# A nanobody against a Stenotrophomonas TonB domain

The target, a TonB C-terminal domain-containing protein from Stenotrophomonas: MIGETADVEPKPVEKLPHFPRSIWMRSGSSLTCVVVVLDETGRPQEAIVSYPSRMGLTEQEKQVILSVQWTPAQVGGQVRPSLVSMDFEVR

The starting binder, a nanobody of 117 residues: QVQLVESGGGLVQSGDSLRLSCTASGRILIVLREGWYRQAPGKRRELVADILLVLFTYYADSVKGRFTISRDNTKDTVYLQMNSLKPEDTAVYYCNALIIPPPSSYWGKGTQVTVSS

Predicted structure:
């Protein structure tokens, strides 16, 4: 749903880093979804928990999430700022 | 849960200006993305302009320099200022909002904009 308007969706440039375990350890939830705002070059600018909303990201969690580089979204052959979702599911 | 209501459409002449408004009501927590789309007869709906988390604005090439998107956070209202209107801007204009939690997309019913030559 987040990239609904994009012809080319963002993808991580490199292998994903190890994320702090605390991202998965949210009280009362087996799933944490984080939305990341990307600029037109695919660089992350902001990250926010989209589910569950009770607790935000710690600075450590945010730093690791914002370290992930992405390919840019494209619409009609133009790069644009975009949103991506990262889901962290407990298994 | 969230309702979006557009207003400000109408019939105008080429070169005129219009200001569209989209007011959100209901349970609004966090708005990730809000914007304007348009659909002309026989064409697919296309993105006109949007705002991501008040950080970035984006405009389709066909409207750059003529249209401006803005938001009044105190009124939960997003605006589209449309200047130098052309007949090819004729369409039904829809507002859209992506609201969390959980991520849900809401659409207005649309407002007609008709630009005569």
């Amino acid at each position: 749903m987040i990239g609904e308007t994009a012809d080319v969706e963002p993808k991580p440039v490199e292998k994903l880093p190890h994320f702090p375990r605390s991202i998965w350890m949210r009280s009362g939830s087996s799933l944490t979804c984080v939305v990341v705002v990307l600029d037109e070059t695919g660089r992350p600018q902001e990250a926010i928990v989209s589910y569950p909303s009770r607790m935000g990201l710690t600075e450590q969690e945010k730093q690791v999430i914002l370290s992930v580089q992405w390919t840019p979204a494209q619409v009609g052959g133009q790069v644009r700022p975009s949103l991506v979702s990262m889901d962290f599911e407990v298994r | 849960q969230v309702q979006l209501v557009e207003s400000g459409g109408g019939l105008v002449q080429s070169g005129d200006s219009l200001r569209l408004s989209c007011t959100a009501s209901g349970r609004i927590l966090i708005v990730l993305r809000e914007g304007w789309y348009r659909q002309a007869p026989g064409k697919r709906r296309e993105l006109v302009a949007d705002i991501l988390l008040v950080l970035f604005t984006y405009y389709a090439d066909s409207v750059k320099g003529r249209f401006t998107i803005s938001r009044d956070n105190t009124k939960d209202t997003v605006y589209l200022q449309m200047n130098s209107l052309k007949p090819e801007d004729t369409a039904v204009y829809y507002c859209n909002a992506l609201i969390i939690p959980p991520p849900s997309s809401y659409w207005g019913k649309g407002t007609q904009v008709t630009v005569s030559s």

Numbering runs sequentially along each chain, without an antibody numbering scheme. Target residues are always marked as such; all others belong to the binder.

The site centres on hydrophobic strand residues, target V35, V37, I48 and L83. Around them lie the charged target E4, D39, E46 and R80. The nanobody meets this surface with all three binding loops, CDR1, CDR2 and CDR3. All structures and binding effects here are computed rather than measured, and may be mistaken.

Each design is made from the parent, the best design up to that point.

## The loops around the hydrophobic strands

What happens to predicted binding with F56→Y + L98→R? In CDR2, F56 rests against target V37, D39, Q45 and P81, while L98 in CDR3 only grazes target I2 and L83.

Modelled binding gets much weaker, and the starting design remains the parent. The complex cannot be placed reliably, so there are no new contacts to inspect. Either the added hydroxyl or the added charge may suit these partly hydrophobic surroundings poorly.

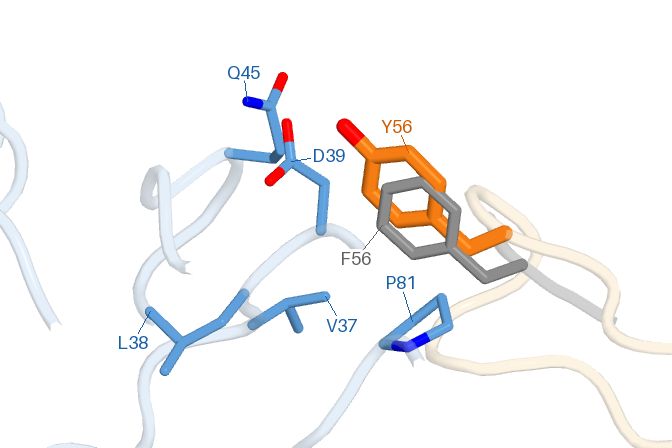
F56→Y beside target V37, D39, Q45 and P81, with the old side chain gray, the new one orange and target residues blue. These views use one predicted model apiece and draw its polar contacts as dashes; the text counts only contacts that most of the models share.

Is L98→F alone, replacing that light touch on target I2 and L83, predicted to bind more strongly?

No, it is predicted to bind more weakly and is dropped. F98 lies against target I2 and G3, and R33 gains a hydrogen bond to the backbone of target G3. However, I30 leaves target I48 and P101 leaves target S53, suggesting that the ring makes room for itself at the expense of other contacts.

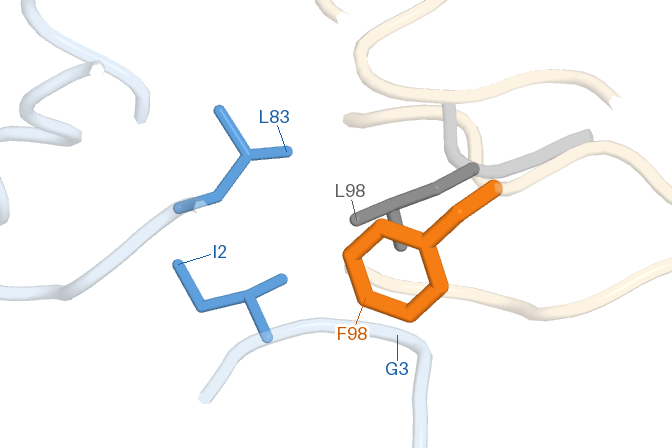
L98→F with target I2, G3 and L83.

What would you expect L32→R + Y58→K to do to binding? L32 in CDR1 touches target V35, and Y58 in CDR2 lies against target R80.

The expected result is much weaker binding, with no dependable arrangement of the complex, so neither substitution is kept. Both add positive charge, one beside a hydrophobic residue and one beside an arginine, and either could be responsible.

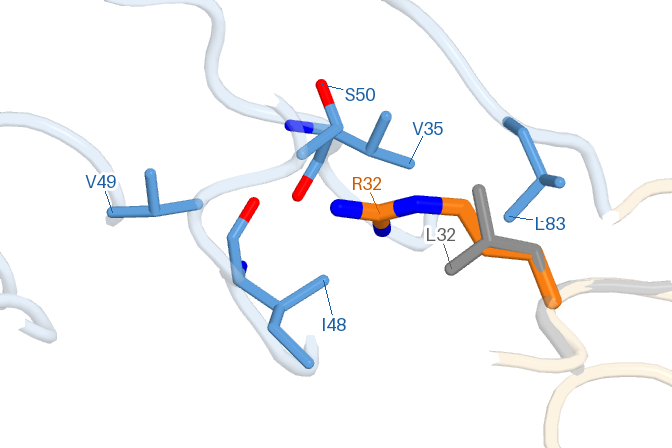
L32→R, laid onto the parent's pose, near target V35, I48 and L83.

Is I30→F + L53→Y a favourable change? I30 in CDR1 contacts target I48, and L53 in CDR2 contacts target V37 and E46.

No, it is predicted to be unfavourable, and the parent stays. F30 still meets target I48, while Y53 keeps both neighbours and also reaches target I48. These contacts do not explain the loss, a reminder that touching more residues need not mean a better fit.

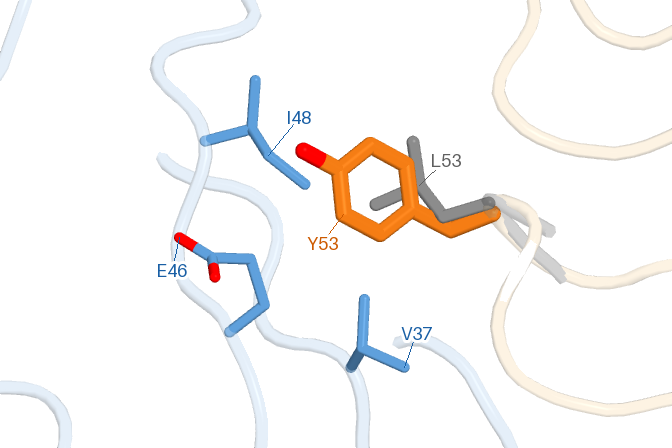
L53→Y with target V37, E46 and I48.

Relative to the parent, would L52→F + L53→F raise or lower binding? L52 in CDR2 sits against target P81, S82 and L83, next to where L53 meets target V37 and E46.

It lowers predicted binding sharply and is set aside. No trustworthy binding geometry emerges. Two adjacent rings may crowd this stretch of CDR2, though their effects cannot be separated.

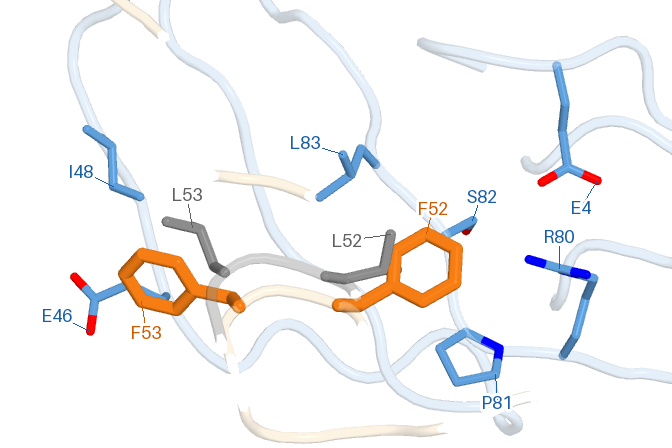
L52→F + L53→F among target E46, I48, P81, S82 and L83.

What happens if we go with L55→R + P103→L? L55 in CDR2 touches target V37, and P103 in CDR3 just brushes target S50.

Predicted binding improves greatly, and this design becomes the parent. R55 makes only slight contact with target E46, while L103 settles against target I2. Framework L47 now meets target E4 and L52 reaches target V37, although F56 loses target D39. The new hydrophobic contact in CDR3 may help, as may a positive charge near the target's glutamate, but neither substitution is tested alone.

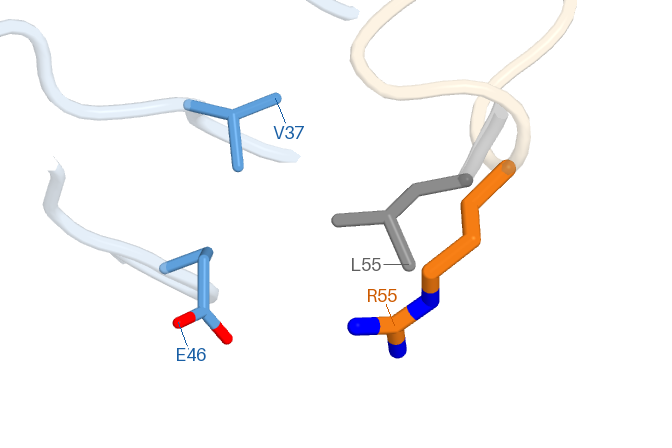
L55→R with target V37 and E46.

## The charged rim and its neighbours

Is R33→T + D50→W predicted to bind more strongly than this new parent? R33 in CDR1 touches target G3 and forms a salt bridge with target E4. D50 in CDR2 forms another with target R80.

No, it appears far weaker in the prediction and is discarded. The binder has no clear placement. Removing both charge pairs is a plausible cause, and the bulk of tryptophan could add to the cost.

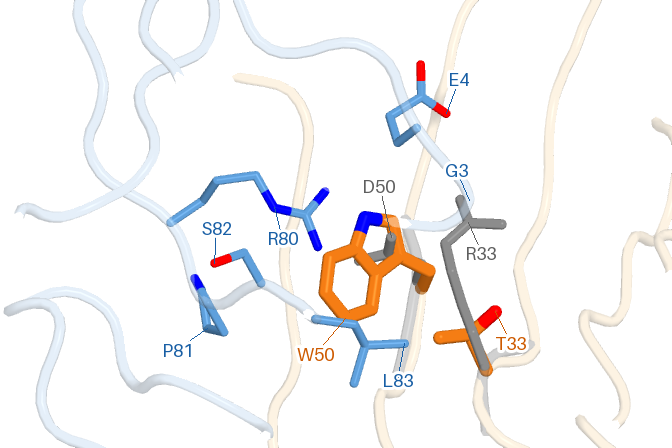
R33→T + D50→W, laid onto the parent's pose, near target G3, E4 and R80.

What, if anything, would you expect from Y58→D, which replaces the ring lying against target R80?

Computed binding weakens greatly, leaving the complex uncertain, so Y58 stays. Aspartate might seem a natural partner for arginine, but it is short and costly to take out of water. The broad face of tyrosine probably supports the arginine side chain better.

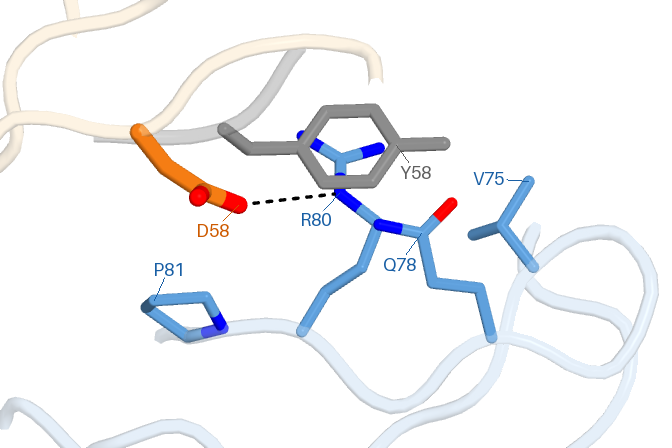
Y58→D with target V75, Q78, R80 and P81.

Could L32→F, at the CDR1 contact with target V35, be favourable for binding?

No, it is predicted to be strongly unfavourable, and L32 is retained. The nanobody finds no convincing position on the target. Since phenylalanine is also hydrophobic, the likely problem is its size or rigid, flat shape.

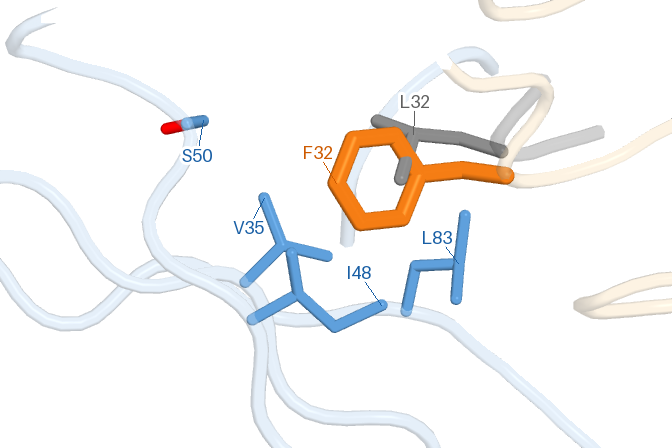
L32→F with target V35, I48, S50 and L83.

## CDR2 along the target's P81 loop

Would T57→V be expected to raise or lower binding? T57 in CDR2 makes only glancing contact with target P81.

Neither: predicted binding is about the same, and the parent is kept. V57 touches target P81 just as lightly, and L98 loses contact with target I2. The two side chains are similar in shape, and the threonine hydroxyl seems to contribute little here.

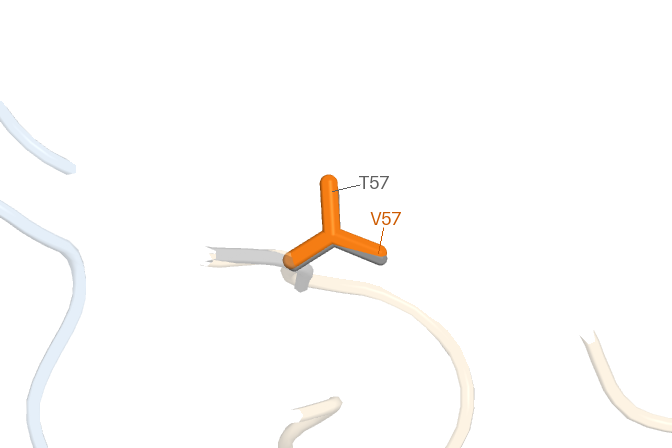
T57→V, with no target residue close enough to be drawn.

What happens to binding with L52→V? In the current parent, L52 spans target V37, P81, S82 and L83.

Modelled binding gets weaker, so valine is not adopted. V52 keeps target V37 and L83 but loses target P81 and S82, and R33 comes close to the like-charged target R80. Valine is probably too short to span this patch.

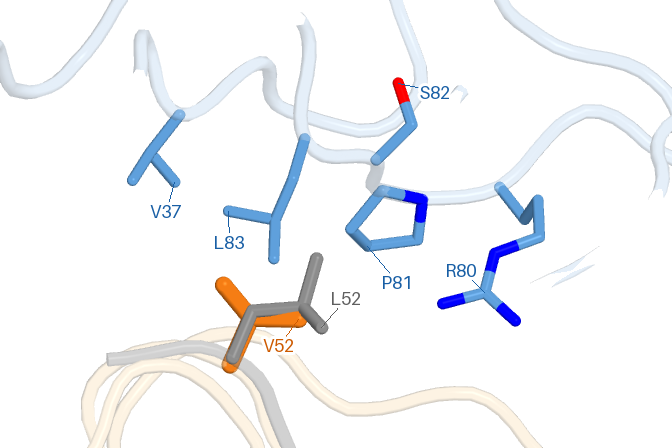
L52→V with target V37, R80, P81, S82 and L83.

Is F56→Q predicted to bind more strongly? The parent's ring contacts target V37, Q45 and P81.

No, it is predicted to bind much more weakly, and F56 stays. The bound arrangement is too uncertain to interpret. A flexible, polar glutamine probably cannot replace the nonpolar surface that the ring offers to the target's valine and proline.

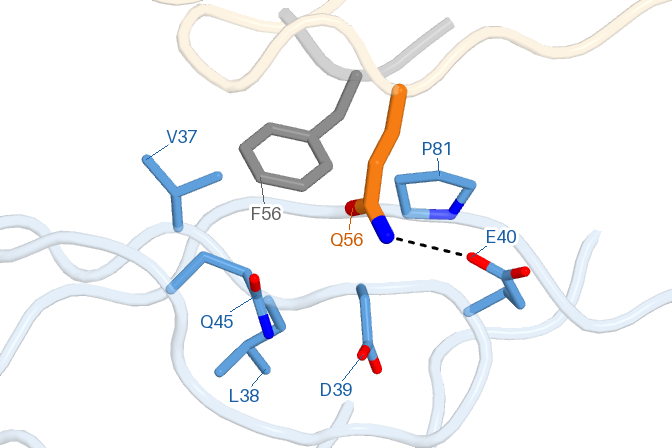
F56→Q with target V37, D39, Q45 and P81.

What would you expect Y58→H + P101→L to do? Y58 leans on target R80, and P101 in CDR3 meets target S53.

The pair is expected to weaken binding greatly and is not carried forward. No reliable complex is available to explain why. Histidine offers the target's arginine a smaller ring, and losing proline may loosen CDR3; either could matter.

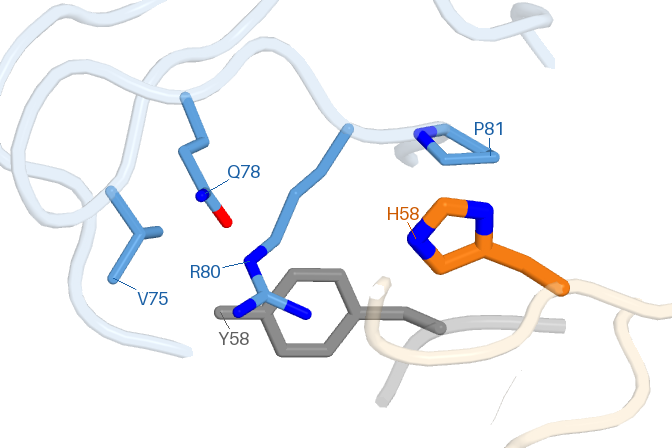
Y58→H with target V75, Q78, R80 and P81.

Is L29→S + L52→I a favourable change? L29 in CDR1 has no consistent contact with the target, whereas L52 touches target V37, P81, S82 and L83.

Yes, it is predicted to be favourable, and it becomes the parent. S29 also stays off the target, and I52 keeps the same neighbours. L53 gains target I48 and R33 gains target L83, though R33 also nears the positive target R80 and L98 loses target I2. Isoleucine may adjust the fit while keeping the reach that valine lacks, but an indirect effect of S29 is possible too.

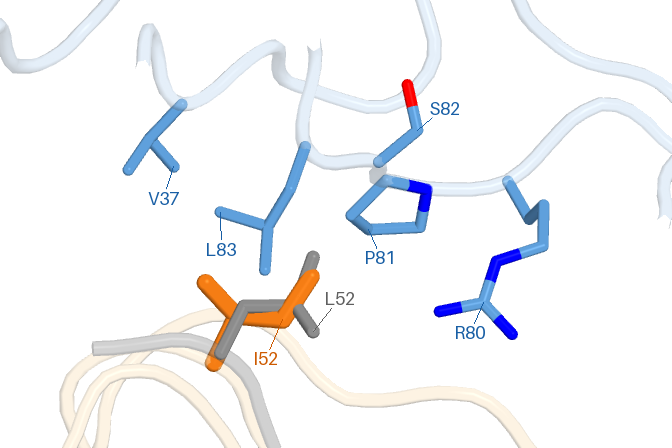
L52→I with target V37, R80, P81, S82 and L83.

## The strand face around target V35 and I48

Relative to this parent, would L32→G raise or lower binding? L32 now rests on both target V35 and L83.

It lowers predicted binding, so leucine remains. G32 makes no lasting contact, and L53 loses target I48. I100 and L103 now reach target V35, and Y58 reaches target V75, but these gains apparently do not make up for the missing side chain.

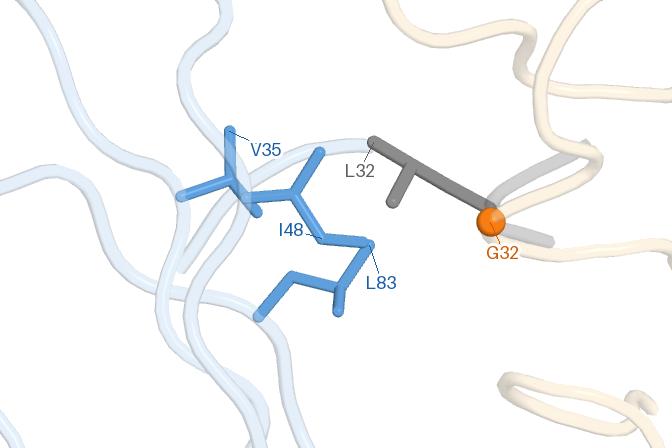
L32→G with target V35, I48 and L83.

What happens if we go with L53→R, where the leucine touches target V37, E46 and I48?

Predicted binding improves, and this design takes over as parent. R53 gives up target V37 but forms a salt bridge with target E46 and still lies against target I48. Elsewhere, L98 regains target I2, while R33 loses target L83 and P101 loses target S50. Arginine probably suits this mixed surface because it has both a nonpolar stem and a charged tip, unlike the rings tried here earlier.

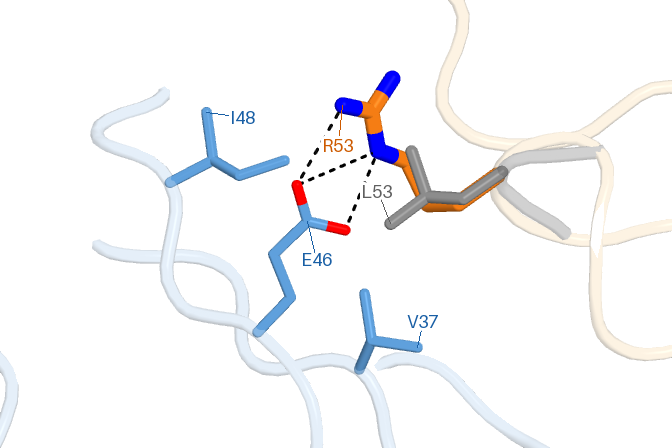
L53→R with target V37, E46 and I48.

Is L32→R + L103→M predicted to bind more strongly? L32 covers target V35 and L83, and L103 touches target I2.

No, computed binding is far weaker, and the parent stands. M103 keeps target I2, but R32 finds no stable partner. I100 trades target I48 for target V35, and P101 leaves target S53. Arginine is the likelier cause, given the other results at position 32, although this design does not isolate it.

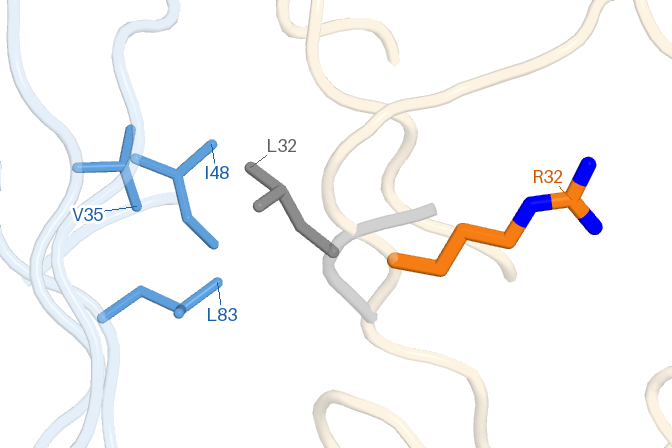
L32→R with target V35, I48 and L83.

## The whole interface

The best design carries L29→S + L52→I + L53→R + L55→R + P103→L. It is predicted to bind far better than the start, and its interface is modelled with confidence.

Its sequence: QVQLVESGGGLVQSGDSLRLSCTASGRISIVLREGWYRQAPGKRRELVADIIRVRFTYYADSVKGRFTISRDNTKDTVYLQMNSLKPEDTAVYYCNALIIPPLSSYWGKGTQVTVSS

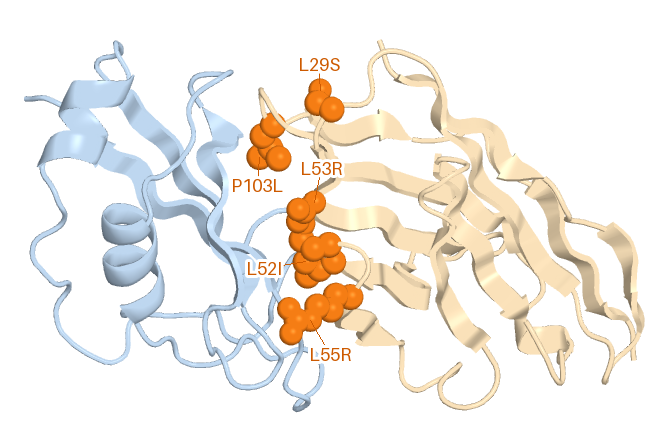
The final complex, with the target pale blue, the binder pale orange and side chains that differ from the start as orange spheres.

The predictions favor closely sized hydrophobic side chains at the centre of the site. These are leucine at 32 against target V35 and L83, isoleucine or leucine at 52 across target V37, P81, S82 and L83, and phenylalanine at 56 against target V37 and P81.

At the rim, they favor arginine at 53 opposite target E46, and keeping D50 and Y58 to give target R80 both a counter-charge and an aromatic face. The best design also keeps nonpolar contacts in CDR3, with L98 and L103 on target I2, I100 on target I48 and S50, and P101 on target S53. Support for S29, R33, D50, I52, R55, P101 and L103 comes from paired substitutions, so their individual roles are less certain.

The predictions argue against a ring, a positive charge or glycine at 32, valine at 52, and phenylalanine at 98. They also discourage trading the rings at 56 and 58 for smaller polar or charged residues, even where an opposite charge on the target lies close by.